The target is a DUF3800 domain-containing protein. The site is a largely helical surface with neighboring strands and loops, and the binder is a 67-residue minibinder with three helices.

Target sequence: MLYIWLDESDKEGTYYSNFYGGILIKSVNVDKVLHMSQTKISEVGLDNEEIKWQKVNKFTFEKYKILIDFIFDLLENDLAKIRIFFRNNQFVPQGLTKEQKRKEYPLLYYQFIKHGFGLQYSNPNAEETNIKLLLDDMPLKGDDAKEFKRYLFGLNFDDSFKKAHLHIKMEDICEVDSKKHLPLQFMDLILGAMCFRLNDKHKIKDAITGKRGTRTKLKEDLYKYINNRIRKLHPGFNIGVNTRTKELSDRWELPYSHWSFKPSNYKRDISKAKK

Starting binder: MTISEIKYLRYGMGMTPKETIRFVLTMAIFQLKDELLELNESDNPDEERMAEIREQIAIAYEMIRQL

Predicted structure:
């Protein structure tokens, strides 16, 4: 079984939108990784504190650096995989109706879940493999949430999933509380850092002082710490572009990657590009 | 999708005829968008096939809107 914790952030950003993140752990490693994670949380004194990017401050900063090292040590030892998805706002989709644009969230999130980890390459031995999806509290409600889960269940009818012997039970598409799931809290740090840097939130100044606040400076320093660990895994890594692969199987094999989504039919809007 | 898979949606999952049609059309759109993404990443994309796929997607969306 594959366990995938999934989170979303910033539906709308200045330069990038529709941020999705995922952490994948193979079931043989889940108990070990969760135990190691709880041990690390206790060591840094965060047992009763939810870990969130929004909570980066002078009291959490050094503790969060230790957690970042732990997260990237998991990736280096092939105990977890991380994927980040975002849409580049300068590539404005063409040929979409108003209704199609409103349905963009479930479609993009579906595409991230289907393709982000390269799941079709995860099962070379063709053994029957179940997938468990643990979704953070979605902004979707009622019938929209039910419909989105049906689309994820629809992966069972996809030829690439059938050929790879992958199966998703409806009961294994779970909405979960991030307060109860450390992988989601770890994902929130990484995803929050990417949103922060890619949308230039590090440049925001206090309206009264005309200077950057202490918390903004600490978030920038934490981002730099994360980026250094990413570049240790992948020298020359560029956070704003698709992670290059040499082979299709690298979509599965890589410990960490980004998907900078560009629609196939677009008009470029330079006003939405970073300068 | 097969007839057996459609029967499972209807009777196994208890989906209405309208819900089932919407689901099937939506899965077709996702498959077409996957093909379009793959073609767009090739060095010499088949522009005629890509245009055909965009038209097929538009038709499927229009059918969904009429539900």
């Amino acid at each position: 079984m594959l366990y995938i914790w999934l989170d979303e952030s910033d539906k709308e950003g200045t330069y990038y939108s529709n941020f999705y993140g995922g952490i994948l752990i193979k079931s043989v490693n889940v108990d070990k990784v969760l135990h190691m994670s709880q041990t690390k949380i206790s060591e840094v004194g965060l047992d009763n504190e939810e870990i969130k990017w929004q909570k980066v401050n002078k009291f959490t900063f050094e503790k969060y650096k230790i957690l970042i090292d732990f997260i990237f040590d998991l990736l280096e030892n092939d105990l977890a995989k991380i994927r980040i998805f975002f849409r580049n706002n300068q590539f404005v989709p063409q040929g979409l109706t108003k209704e199609q644009k409103r349905k963009e969230y479930p479609l993009l999130y579906y595409q991230f879940i289907k393709h982000g980890f390269g799941l079709q390459y995860s099962n070379p031995n063709a053994e029957e493999t179940n997938i468990k999806l643990l979704l953070d509290d979605m902004p979707l409600k009622g019938d929209d949430a039910k419909e989105f889960k049906r689309y994820l269940f629809g992966l069972n009818f996809d030829d690439s999933f059938k050929k790879a012997h992958l199966h998703i039970k409806m009961e294994d598409i779970c909405e979960v509380d991030s307060k109860k799931h450390l992988p989601l809290q770890f994902m929130d740090l990484i995803l929050g850092a990417m949103c922060f840097r890619l949308n230039d939130k590090h440049k925001i100044k206090d309206a009264i002082t005309g200077k950057r606040g202490t918390r903004t400076k600490l978030k920038e320093d934490l981002y730099k710490y994360i980026n250094n660990r990413i570049r240790k895994l992948h020298p020359g890594f560029n956070i704003g572009v698709n992670t290059r692969t040499k082979e299709l199987s690298d979509r599965w094999e890589l410990p960490y990657s980004h998907w900078s989504f560009k629609p196939s039919n677009y008009k470029r809007d330079i006003s939405k590009a970073k300068k | 999708m097969t007839i057996s898979e459609i029967k499972y949606l209807r009777y196994g999952m208890g989906m209405t005829p309208k819900e089932t049609i919407r689901f099937v059309l939506t899965m077709a759109i996702f498959q077409l968008k996957d093909e379009l993404l793959e073609l767009n990443e090739s060095d010499n994309p088949d522009e005629e096939r890509m245009a055909e796929i965009r038209e097929q997607i538009a038709i499927a969306y229009e059918m969904i809107r009429q539900l």

All structures and binding effects here come from computation, with none measured experimentally. Each mutant is compared with the reference, meaning the best design so far, which is initially the starting binder. Mutations are always in the binder.

## Mutant 1: E19K/F30M/D34S/L37Q

In helix 2, E19 forms a salt bridge with target R150, and F30 lies against target L107, Y110 and Y151. D34 pairs with the target's K114 and hydrogen-bonds to its H115, while L37 grazes its W259.

Predicted affinity decreases sharply, and no reliable binding pose emerges. Putting lysine opposite R150 and removing an aromatic ring could both hurt, but their effects cannot be separated.

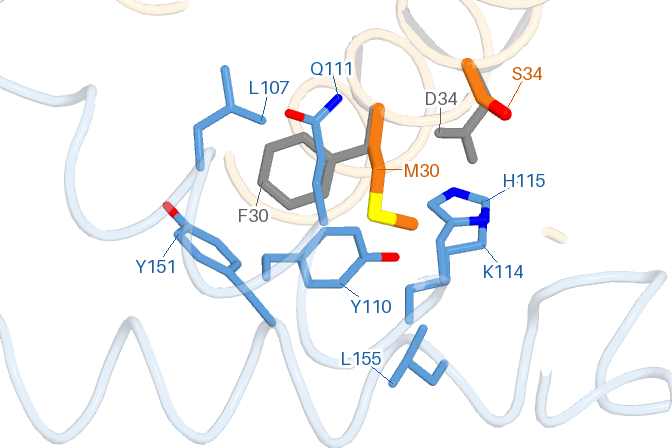
F30M and D34S overlaid on the reference pose near target L107, Y110, K114, H115 and Y151, with old side chains gray, new ones orange and target residues blue. Dashes in these pictures mark polar contacts in a single prediction; the discussion ignores those that don't recur across predictions.

## Mutant 2: R54A

R54, in helix 3, hydrogen-bonds to the backbone of target S264 and rests against target N265.

Predicted affinity is essentially unchanged, so the reference stays. Alanine makes no lasting contact, suggesting that arginine's interactions with this loop contribute little.

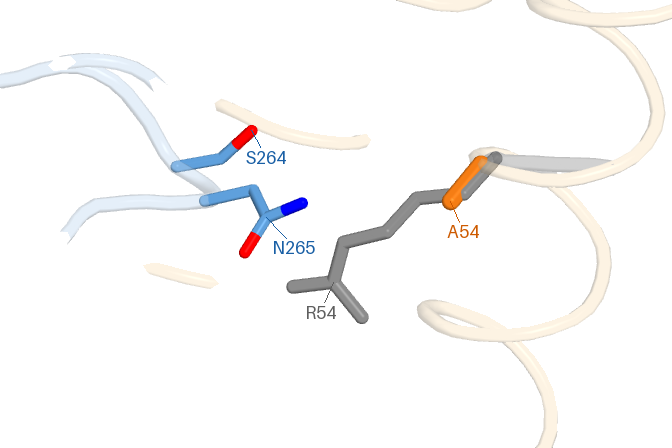
R54A beside target S264 and N265.

## Mutant 3: K33F

K33, in helix 2, only brushes target L107 and Q111.

The mutation is computed to be favorable and enters the reference. Phenylalanine settles against both residues and also reaches target F261. Its ring probably suits this largely nonpolar patch better than a flexible, charged chain.

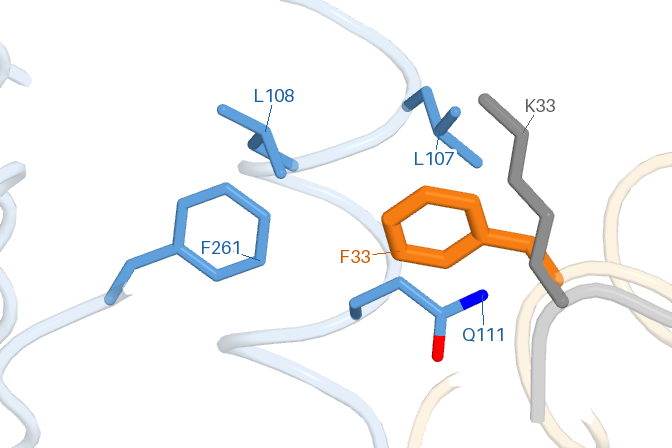
K33F among target L107, L108, Q111 and F261.

## Mutant 4: E5L/Y8E/F30L/F33V

In helix 1, E5 touches target F157 and pairs with target K162, while Y8 leans on target F153. F30 and F33 cover the patch around target L107.

This combination is computed to be strongly unfavorable, leaving no dependable pose. Losing a salt bridge and the aromatic rings together plausibly strips away too much of the interface.

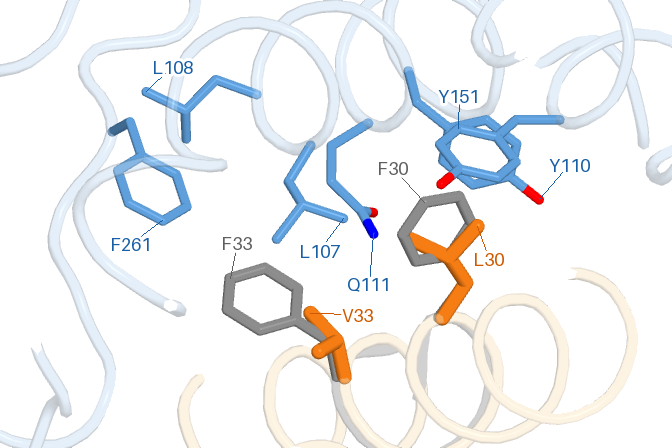
F30L and F33V near target L107, Y110, Y151 and F261.

## Mutant 5: M15D/F23L/M27Y/N40Q

Loop residue M15 touches target R150. In helix 2, F23 spans target R150, Y151, G154 and F157, and M27 meets target Y151 and G154. N40 contacts the target's S264 and hydrogen-bonds to its K262 backbone.

Predicted affinity decreases steeply, and the complex cannot be modelled with confidence. Glycine leaves the target helix exposed at G154, so reshaping the side chains covering it may spoil a close fit, though no mutation is isolated.

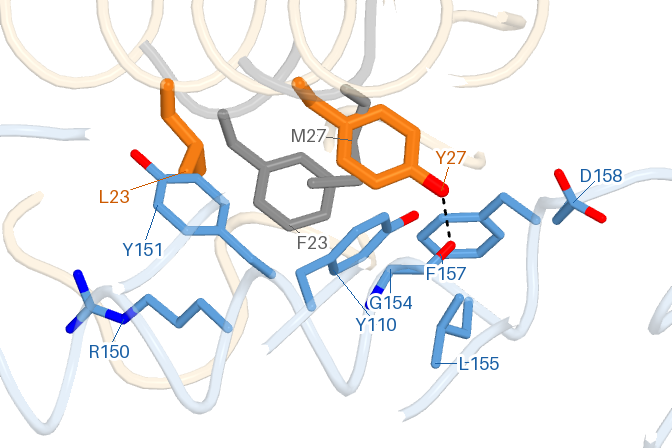
F23L and M27Y around target R150, Y151, G154 and F157.

## Mutant 6: Y8F

Y8, in helix 1, rests on target F153.

Removing its hydroxyl is computed to be neutral, and the reference keeps tyrosine. Phenylalanine maintains the contact, so the ring appears sufficient.

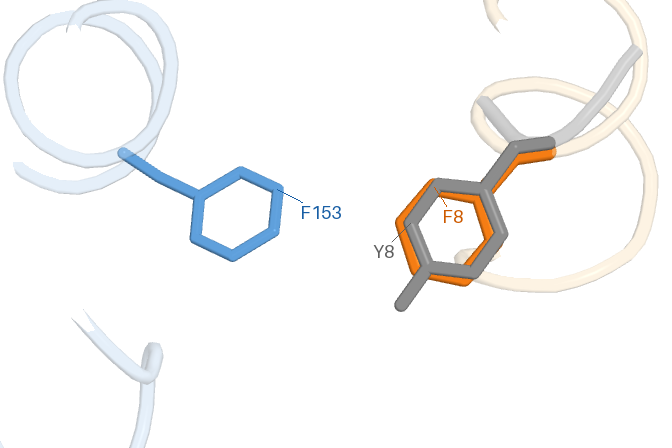
Y8F against target F153.

## Mutant 7: M15E

M15 sits in the loop between helices 1 and 2, alongside target R150.

The result is a large decrease in predicted affinity. E15 forms a salt bridge with R150, but binder E19 loses its own. The new pair seems merely to replace an existing one, while sacrificing a nonpolar side chain and crowding negative charges together.

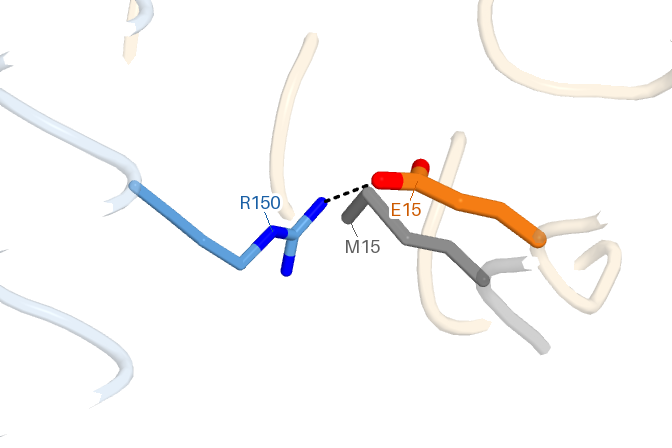
M15E next to target R150.

## Mutant 8: E5D/M13W/M27L/F30Y

E5 contacts target F157 and K162, and M13, also in helix 1, touches target F153. M27 meets target Y151 and G154, while F30 lies against target L107, Y110 and Y151.

Together, these mutations are computed to be highly unfavorable. D5 and Y30 keep their partners and W13 adds target M170, but L27 loses Y151. Binder E19, F23 and Y61 also lose contact with target R150, G154 and K103, respectively. The binder may sit differently, but the mutation responsible is unclear.

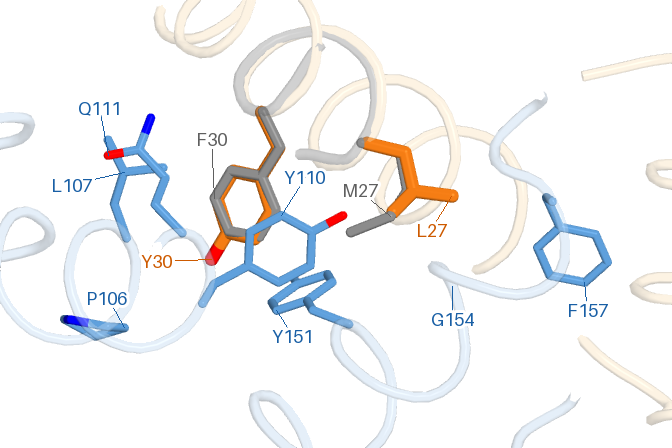
M27L and F30Y near target L107, Y110, Y151 and G154.

## Mutant 9: M15P

Here again the mutated residue is the loop methionine beside target R150.

With proline, predicted affinity decreases greatly and no convincing pose is found. Proline restricts the backbone and may distort the loop. Since glutamate also fares poorly, methionine's combination of flexibility and nonpolar bulk may matter.

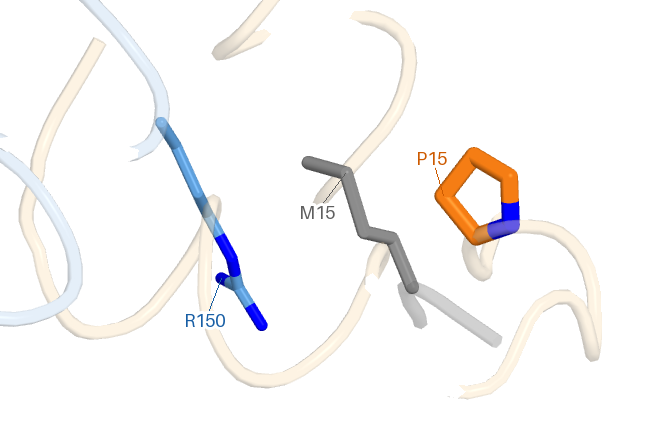
M15P overlaid on the reference pose beside target R150.

## Mutant 10: D34G

D34, in helix 2, pairs with target K114 and hydrogen-bonds to target H115, but also lies near the negatively charged target D158.

Predicted affinity increases, and G34 joins F33 in the reference. Glycine only skims target Q111 and H115. Elsewhere, binder L37 gains contact with target F261 and binder E41 hydrogen-bonds to target W259, while M15 leaves target R150.

Removing the side chain may relieve repulsion and let the helix settle closer. Serine could also have removed that repulsion in mutant 1, but the accompanying mutations obscure its effect.

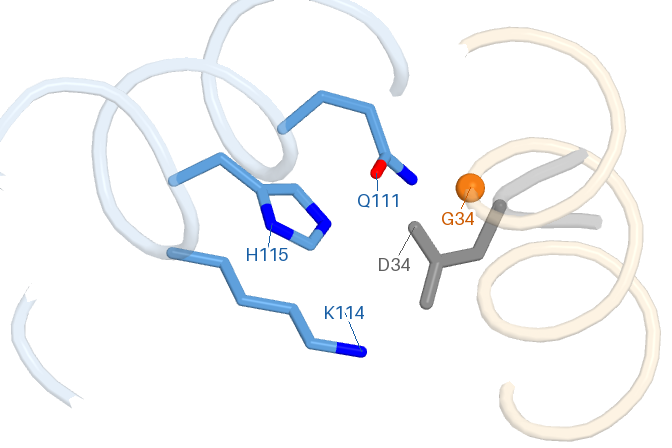
D34G near target Q111, K114 and H115.

## Mutant 11: E38K

E38, in helix 2, forms a salt bridge with target R251.

Reversing the charge leaves predicted affinity about the same, and the reference retains glutamate. K38 finds no regular partner, while binder M15 regains target R150. The lost bridge appears dispensable, perhaps because water competes for these charges.

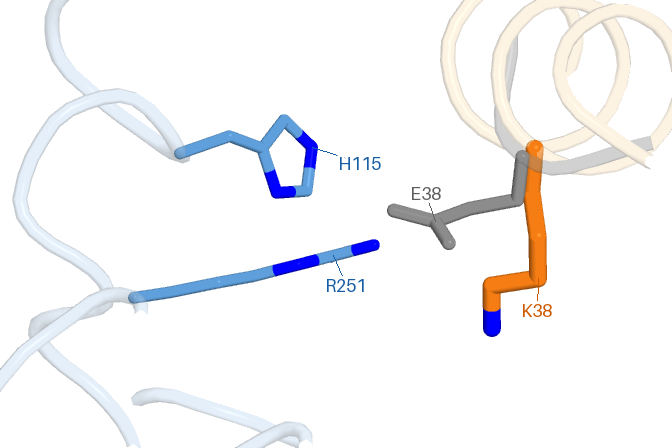
E38K near target H115 and R251.

## Mutant 12: E5D/L9N/E19R/E38D

E5 and L9, in helix 1, both touch target F157. E5, E19 and E38 pair with target K162, R150 and R251, respectively.

The set is computed to be very unfavorable and yields no trustworthy pose. Possible contributors include the shorter acids, a polar asparagine beside F157, and an arginine facing R150.

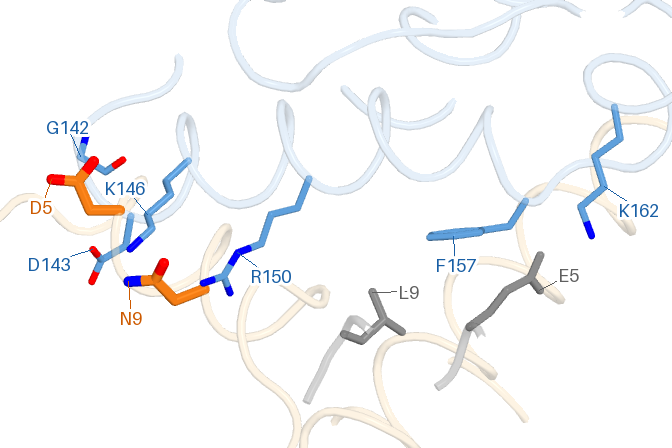
E5D and L9N overlaid on the reference pose near target F157 and K162.

## Mutant 13: E5D

E5 lies against target F157 while its carboxylate meets target K162.

Shortening it by one methylene decreases predicted affinity markedly. Yet D5 keeps both interactions, binder Y8 gains F157, and binder R54 adds contacts with target S264. The contacts do not explain the loss, although aspartate's lower helix propensity might contribute. This mutation could also account for some of the decline in mutants 8 and 12.

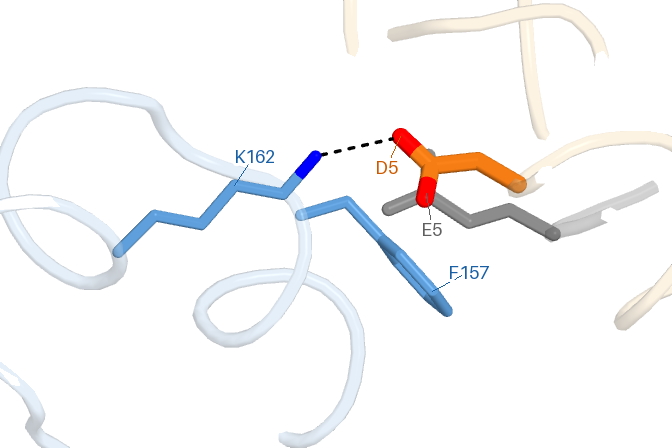
E5D beside target F157 and K162.

## Mutant 14: F33Y

In the current reference, F33 nestles against target L107, L108, Q111 and F261.

Adding a hydroxyl is computed to be strongly unfavorable. Y33 keeps the helical partners but loses F261, and binder R54 shifts its hydrogen bond to the backbone of target S264. The patch probably accommodates a polar tip poorly, consistent with phenylalanine also outperforming lysine.

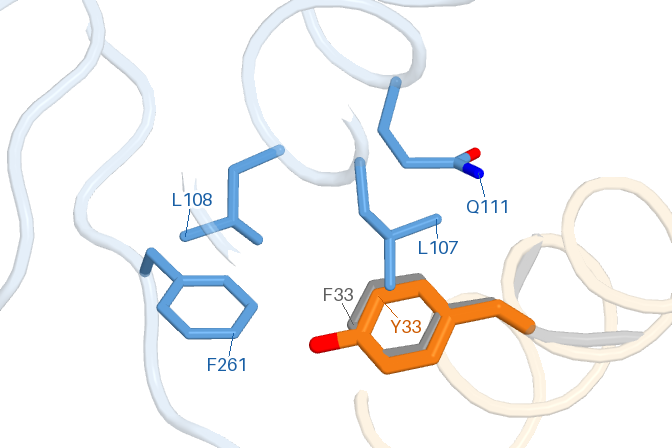
F33Y among target L107, L108, Q111 and F261.

## Mutant 15: F30Y/Q31E/A60L/R65E

F30 contacts target L107, Y110 and Y151, and its backbone hydrogen-bonds to target Q111. Neighboring Q31, along with A60 and R65 in helix 3, has no consistent target partner.

Predicted affinity increases, making this the reference. Y30 preserves the old interactions, E31 and L60 remain without steady partners, and E65 lightly touches target T97 and E99. Binder M15 returns to target R150, binder R22 pairs with target E147, and binder T26 hydrogen-bonds to target Y151.

The benefit may come indirectly from better seating of helix 2. No single mutation can be credited, and F30Y also appeared in the unfavorable mutant 8.

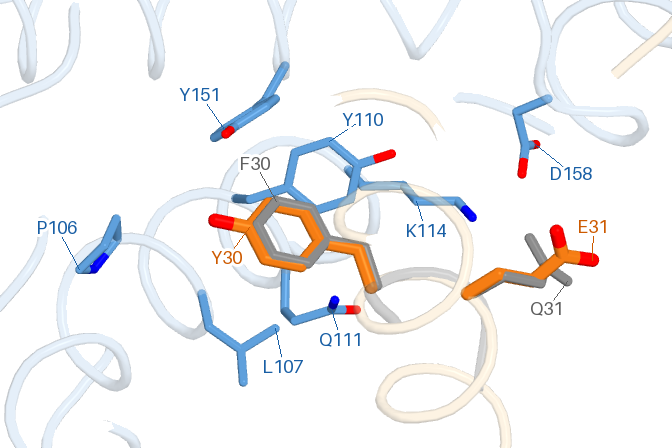
F30Y and Q31E near target L107, Y110, Q111, K114 and Y151.

## What the predictions favor

The best design is mutant 15, carrying F30Y/Q31E/K33F/D34G/A60L/R65E. Its modelled interface is confident, and its predicted affinity is far above that of the starting binder.

Final binder: MTISEIKYLRYGMGMTPKETIRFVLTMAIYELFGELLELNESDNPDEERMAEIREQIAILYEMIEQL

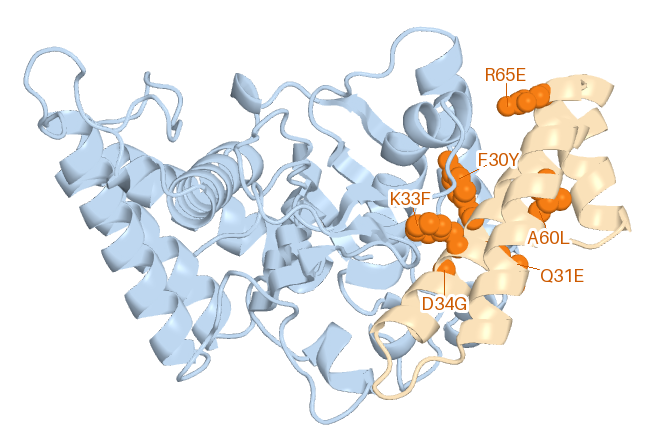
The final complex, with the target pale blue, the binder pale orange and side chains that differ from the start shown as orange spheres.

The predictions favor broad nonpolar coverage of two target patches. Around Y151, F153, G154 and F157, the binder uses L9, M13, F23, M27 and an aromatic at position 8, where tyrosine or phenylalanine serves. Around target L107, Y110 and F261, it uses an aromatic at 30, phenylalanine at 33 and leucine at 37. Support for L9, M13, F23, M27, L37 and the ring at 30 comes only from contacts and combined mutations.

Single mutations favor glutamate over aspartate at binder position 5, methionine over glutamate or proline at 15, and glycine over aspartate at 34. They argue against lysine or tyrosine at 33. Keeping binder E19 opposite target R150 is prudent, although its charge reversals were never isolated, whereas the polar contacts of binder E38 and R54 appear individually expendable.